Engineer: A glutamate on a target helix meets a serine, a tryptophan and an arginine from our starting nanobody. The target is a DUF6894 domain-containing protein from Methylobacterium.

Target sequence: MPQRYYFRLVSAEGSVEDPTGVMAANLSQAQVNALAAIAELRAAGELTERSGSWTLEIRDHQGTLLRCLRLD

Starting nanobody: EVQLVESGGGLVQPGGSLRLSCAASGFTLSDYYASWVRQAPGKGLEWIGRISTDGSTNYNPSLKSLVTISRDNSKNTLYLQMNSLRAEDTATYYCATIRLTRGRRIILIYWGQGTTVTVSS

Analyst: That glutamate is E40. Numbering runs sequentially along each chain, with no antibody scheme. All structures and effects on binding here come from a computer model's assessment of the interface, and none is measured. Each trial makes one mutation in the parent sequence, the best design so far, and only a variant that ranks better replaces it.

Engineer: In the binder's CDR3, I98 rests against target A37, E40 and L41. What does I98->V do?

Analyst: The modelled interface improves greatly, and V98 joins the parent sequence. Valine touches the same three residues, while binder W47 stops packing against E40. The contacts alone don't explain the gain, but a side chain one carbon smaller may fit more easily against the helix.

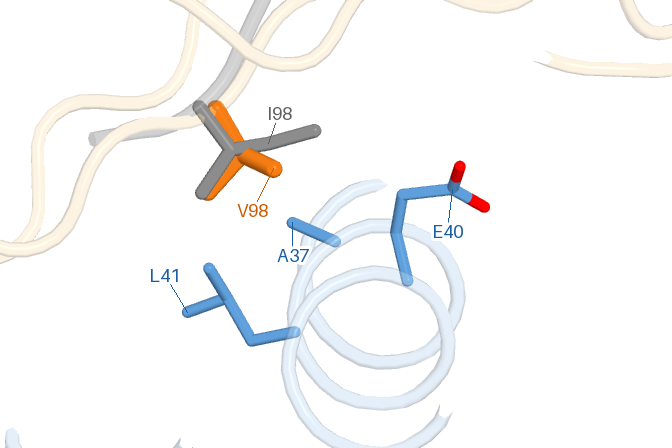
Binder mutation I98->V, with the old side chain in gray, the new one in orange, and target A37, E40 and L41 in blue. Each close-up shows one of several predicted models, with close polar atoms joined by dashes; the text goes by what most predictions agree on, which may be fewer bonds.

Engineer: Binder S35, in CDR1, now only grazes target E40. How does S35->Y fare?

Analyst: It ranks far worse, and the binder can no longer be placed with confidence. There is probably too little room for a ring at this position.

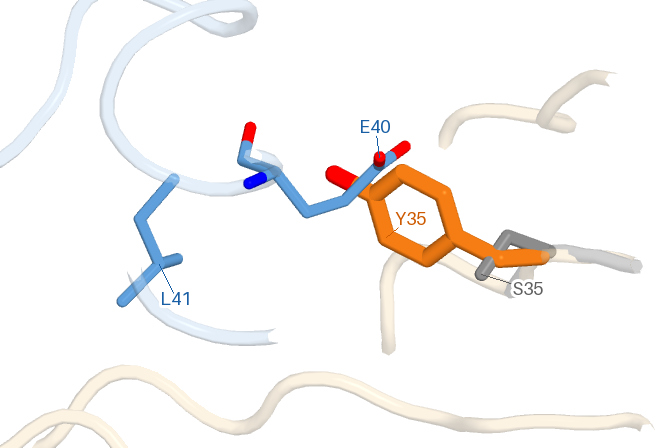
S35->Y near target E40 and L41, with the variant laid onto the earlier design's pose.

Engineer: R50, in the binder's CDR2, lies against target E40 and forms a salt bridge with it. What about R50->G?

Analyst: That ranks worse. Glycine hardly reaches E40, and the likely cost is losing both the charge pairing and the packing.

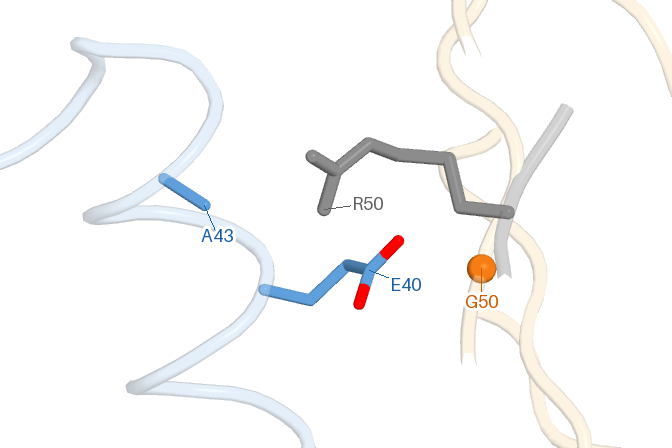
R50->G beside target E40 and A43.

Engineer: Binder I109, in CDR3, sits against target F7, V22 and A37. What happens with I109->Y?

Analyst: The modelled interface deteriorates sharply, leaving no reliable pose. Those residues form a nonpolar patch, which may be unable to accommodate tyrosine's long ring and polar hydroxyl.

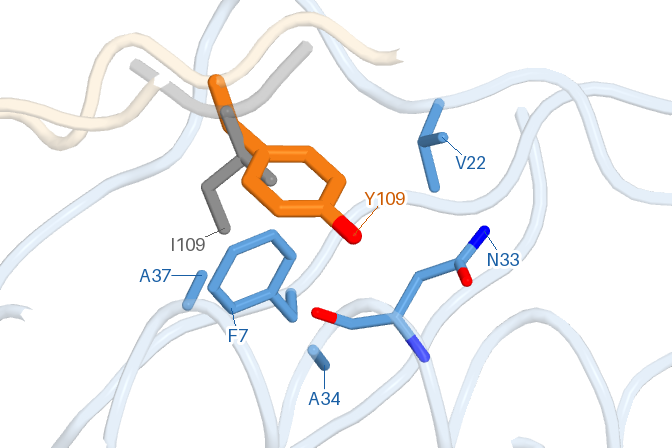
I109->Y among target F7, V22, N33, A34 and A37.

Engineer: And I109->S, facing that same patch?

Analyst: It also ranks far worse. Serine only brushes target G21 and A37, and binder I107 loses its contact with target D18. Together, the two mutations suggest that the patch needs filling by a nonpolar side chain of moderate size.

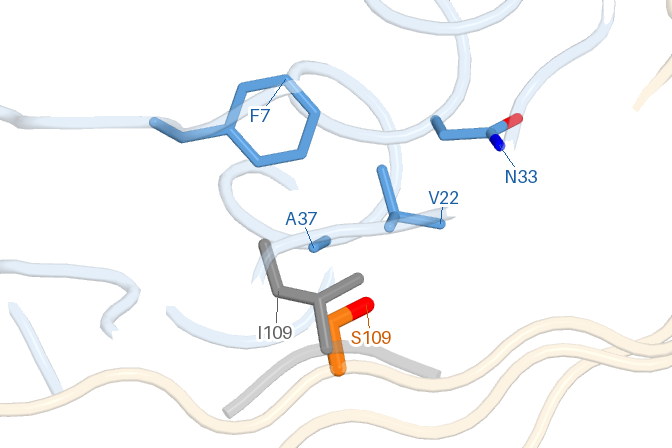
I109->S with target F7, V22, N33 and A37.

Engineer: Also in CDR3, I107 touches target V16, D18 and L41, and its backbone hydrogen-bonds to that of target E17. How does I107->F compare?

Analyst: The variant ranks worse. Phenylalanine keeps the backbone bond and contacts target L9, V16 and E17, but gives up D18 and L41. The flat ring seems to suit the space between strand and helix less well than an aliphatic chain.

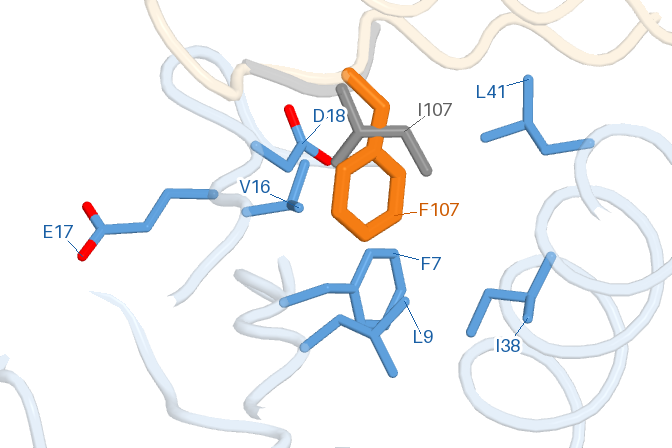
I107->F amid target L9, V16, E17, D18 and L41.

Engineer: Y33, in the binder's CDR1, leans on target L41, A44 and E46 and hydrogen-bonds to E46. What comes of Y33->R?

Analyst: A large deterioration in the modelled interface. Arginine forms salt bridges with target E40 and E46, binder R104 gains a hydrogen bond to the E46 backbone, and binder I107 packs against target E17. But the ring's packing is gone, and the new charge pairs, which must compete with water, apparently cannot make up for it.

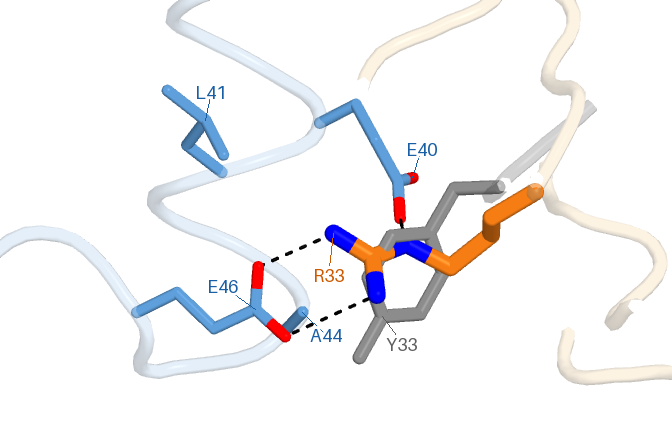
Y33->R facing target E40, L41, A44 and E46.

Engineer: Back at binder R50, with its salt bridge to target E40, what does R50->K give?

Analyst: The ranking is about level, so the parent sequence keeps arginine. Lysine retains both the packing and the salt bridge, and binder R104 picks up a hydrogen bond to the target E46 backbone. Either long, positive side chain appears to serve.

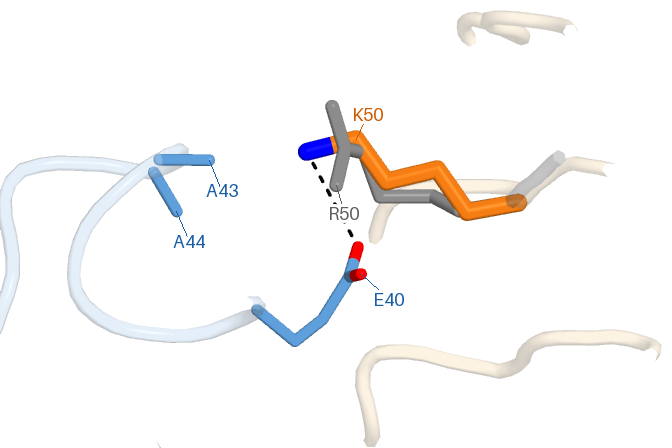
R50->K next to target E40, A43 and A44.

Engineer: Binder V98 contacts target A37, E40 and L41. Where does V98->L rank?

Analyst: Far worse than the parent sequence, with no dependable placement of the binder. Leucine is larger and branches farther from the backbone, so it plausibly crowds the helix.

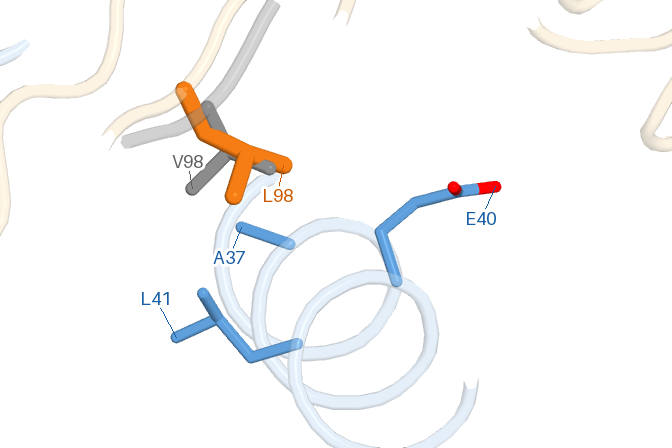
V98->L against target A37, E40 and L41.

Engineer: What about Y33->W, replacing the binder tyrosine that covers target L41 and A44 and bonds to E46?

Analyst: The modelled interface deteriorates markedly. Tryptophan keeps only the A44 contact, and the hydrogen bond disappears. Given the arginine result too, the site seems to favor tyrosine's particular combination of ring size and hydroxyl.

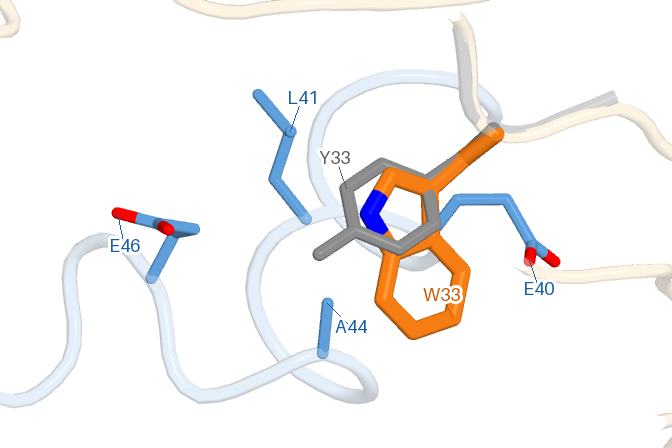
Y33->W with target E40, L41, A44 and E46.

Engineer: V98->M puts a flexible chain where the binder's valine meets target A37, E40 and L41. What is the result?

Analyst: It ranks far worse, and no trustworthy pose emerges. Isoleucine, leucine and methionine are all nonpolar and all trail valine, which points to a size limit that flexibility doesn't overcome.

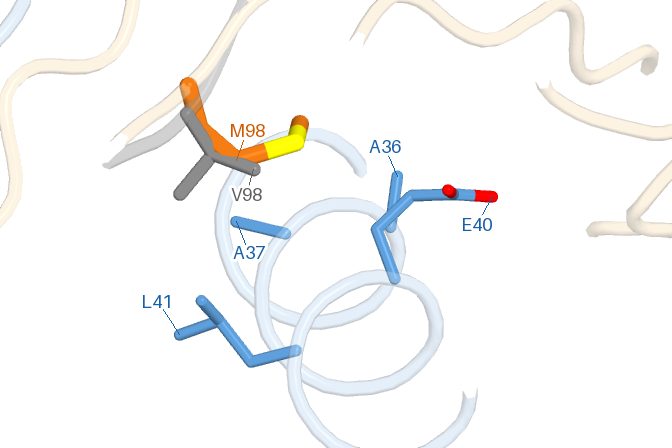
V98->M beside target A36, A37, E40 and L41.

Engineer: Binder I107 lies along target V16, E17 and D18 and reaches L41. How does I107->K do?

Analyst: Much worse in the ranking, and the binder's position becomes uncertain. Despite the acidic residues nearby, the charge would probably sit against nonpolar V16 and L41, where shedding its water is costly.

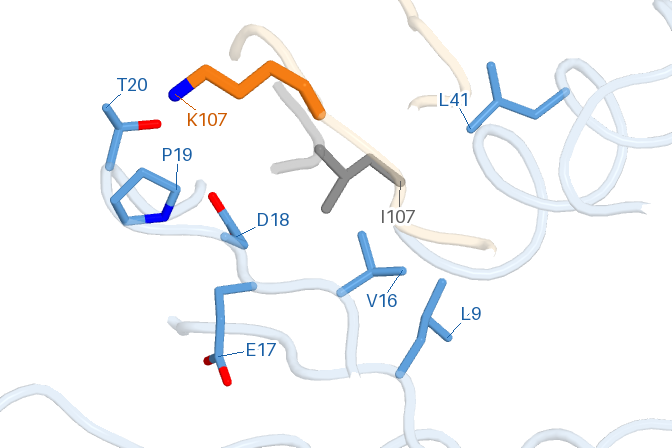
I107->K near target V16, E17, D18 and L41, with the variant superimposed on the earlier design's pose.

Engineer: T101, in the binder's CDR3, has no consistent contact with the target. What does T101->D change?

Analyst: The modelled interface improves, so the parent sequence now carries D101 along with V98. Aspartate makes no lasting contact either, but neighboring binder R102 gains a hydrogen bond to the backbone of target E46. The effect is presumably indirect, perhaps through the shape of the loop.

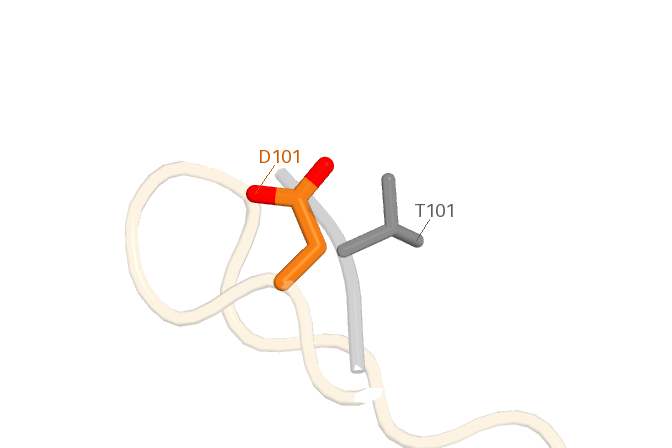
T101->D on the binder, with no target residue close enough to be drawn.

Engineer: In this parent sequence, I107 touches target V16, E17, D18 and L41 and still pairs with the E17 backbone. What about I107->L?

Analyst: The ranking hardly moves, and isoleucine stays. Leucine contacts target L9 and V16 and preserves the backbone bond. Binder W47 regains its packing against target E40, while binder R102 loses its bond to target E46. Set beside phenylalanine and lysine, this suggests that a medium aliphatic chain matters more here than its exact branching.

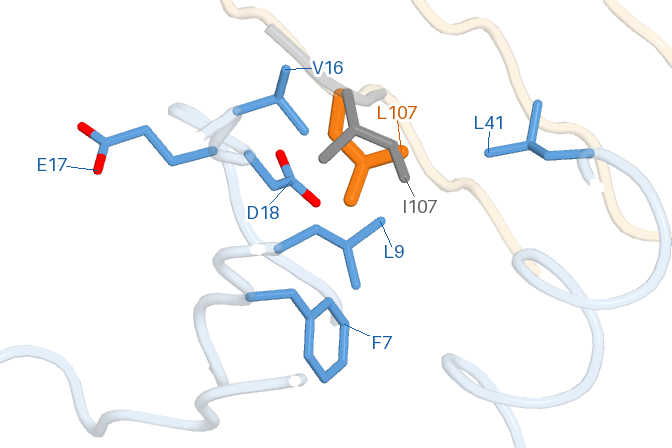
I107->L among target L9, V16, E17, D18 and L41.

Engineer: R50->F places a ring where the binder's arginine pairs with target E40. How does it rank?

Analyst: Far worse. Phenylalanine settles against target A43 and A44, with no salt bridge. Binder Y33 and S35 gain contacts with E40, including a hydrogen bond from S35, but W47 loses its own bond to it. Binder L100 also parts from target E46, and I107 from target L41. The ring seems both to remove the charge partner and to disturb the wider interface, which could explain why it costs more than glycine.

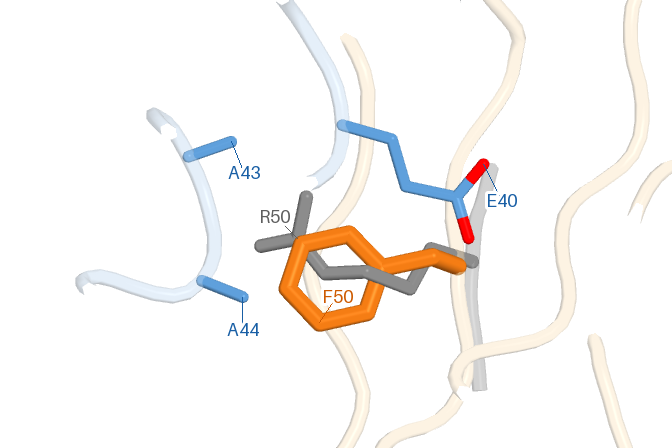
R50->F alongside target E40, A43 and A44.

Engineer: L100, in the binder's CDR3, nestles against target V16, L41 and E46. What follows from L100->Q?

Analyst: The modelled interface deteriorates severely, and the prediction offers no firm pose. Glutamine is similar in size, but its polar amide is probably a poor partner for V16 and L41.

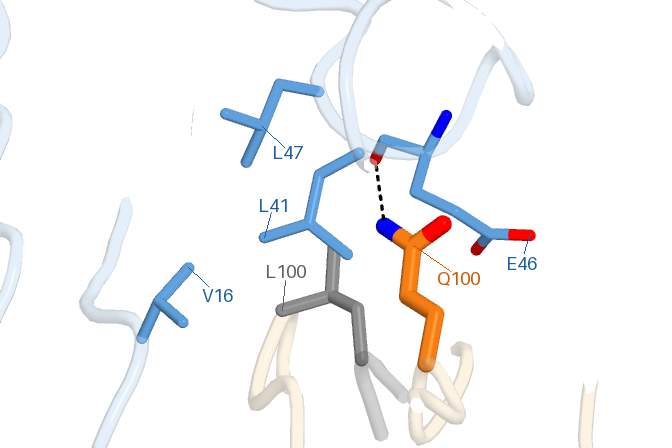
L100->Q surrounded by target V16, L41, E46 and L47.

Engineer: R105, in the same loop, makes a backbone-to-backbone hydrogen bond with target E17. And R105->V?

Analyst: That variant ranks far worse and has no convincing pose. A backbone contact doesn't explain such dependence on the side chain. Valine may alter the loop's conformation, or the positive charge may matter near this acidic surface, but both ideas are conjecture.

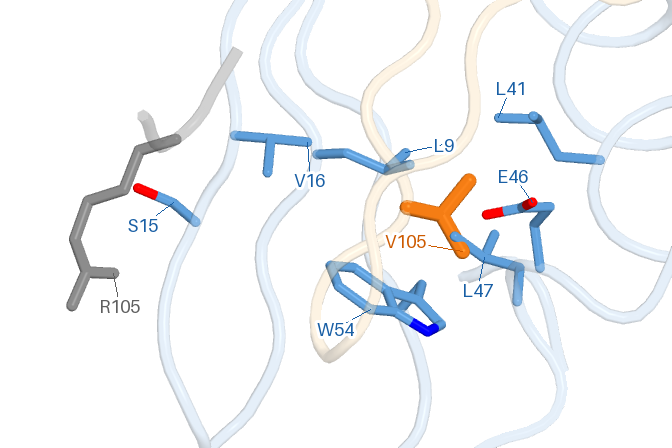
R105->V near target S15, V16, E46, L47 and W54, with the variant laid onto the earlier design's pose.

Engineer: Returning to binder L100 and its contacts with target V16, L41 and E46, what does L100->K do?

Analyst: It ranks far worse as well. Lysine touches only E46. Binder Y33 loses target L41 and binder R102 loses its bond to E46, although binder W111 gains contact with target V22. As with glutamine, the likely problem is a polar group where the target presents a nonpolar surface.

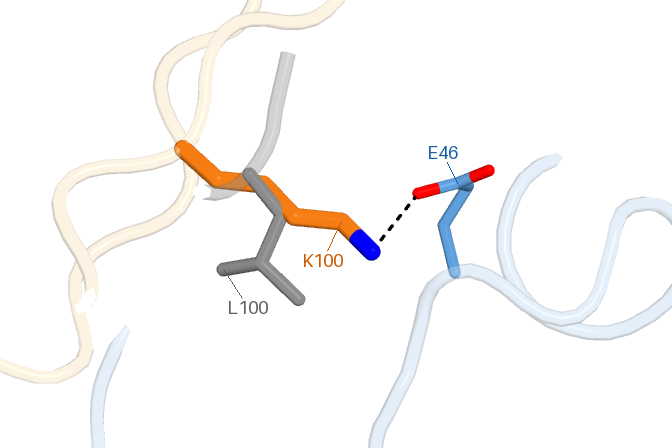
L100->K with target E46, the old binder laid onto the new pose.

Engineer: Which design ranks best overall?

Analyst: The one carrying I98->V and T101->D. It ranks far better than the start, and its predicted interface is moderately confident.

Final nanobody: EVQLVESGGGLVQPGGSLRLSCAASGFTLSDYYASWVRQAPGKGLEWIGRISTDGSTNYNPSLKSLVTISRDNSKNTLYLQMNSLRAEDTATYYCATVRLDRGRRIILIYWGQGTTVTVSS

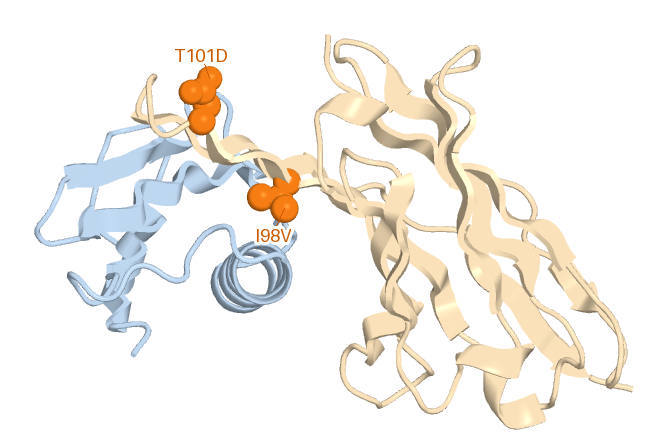
The whole final complex, with the target in pale blue, the binder in pale orange and the side chains that differ from the start as orange spheres.

Engineer: So what does this target want from a binder?

Analyst: The predictions favor closely fitted nonpolar side chains on CDR3. That means a small valine at 98 against target A37, E40 and L41, leucine at 100 against V16 and L41, isoleucine or leucine at 107 beside V16, and isoleucine at 109 on F7, V22 and A37. The backbones of binder residues 105 and 107 pair with target E17, and arginine is preferred to valine at 105.

Around that core, they favor specific polar partners. Target E40 takes arginine or lysine at binder position 50, plus a hydrogen bond from binder W47. Target E46 takes a hydrogen bond from binder Y33, whose ring also covers L41 and A44. Aspartate at 101 seems to help indirectly, and in the final model its neighbor R102 reaches the target's E46 backbone and forms a salt bridge with E49.

The predictions disfavor anything larger than valine among the residues tried at 98, and rings of the kinds tried at 35, 50, 107 and 109. They also argue against polar or charged side chains at 100, 107 and 109, and against trading Y33's fit for a larger ring or extra salt bridges.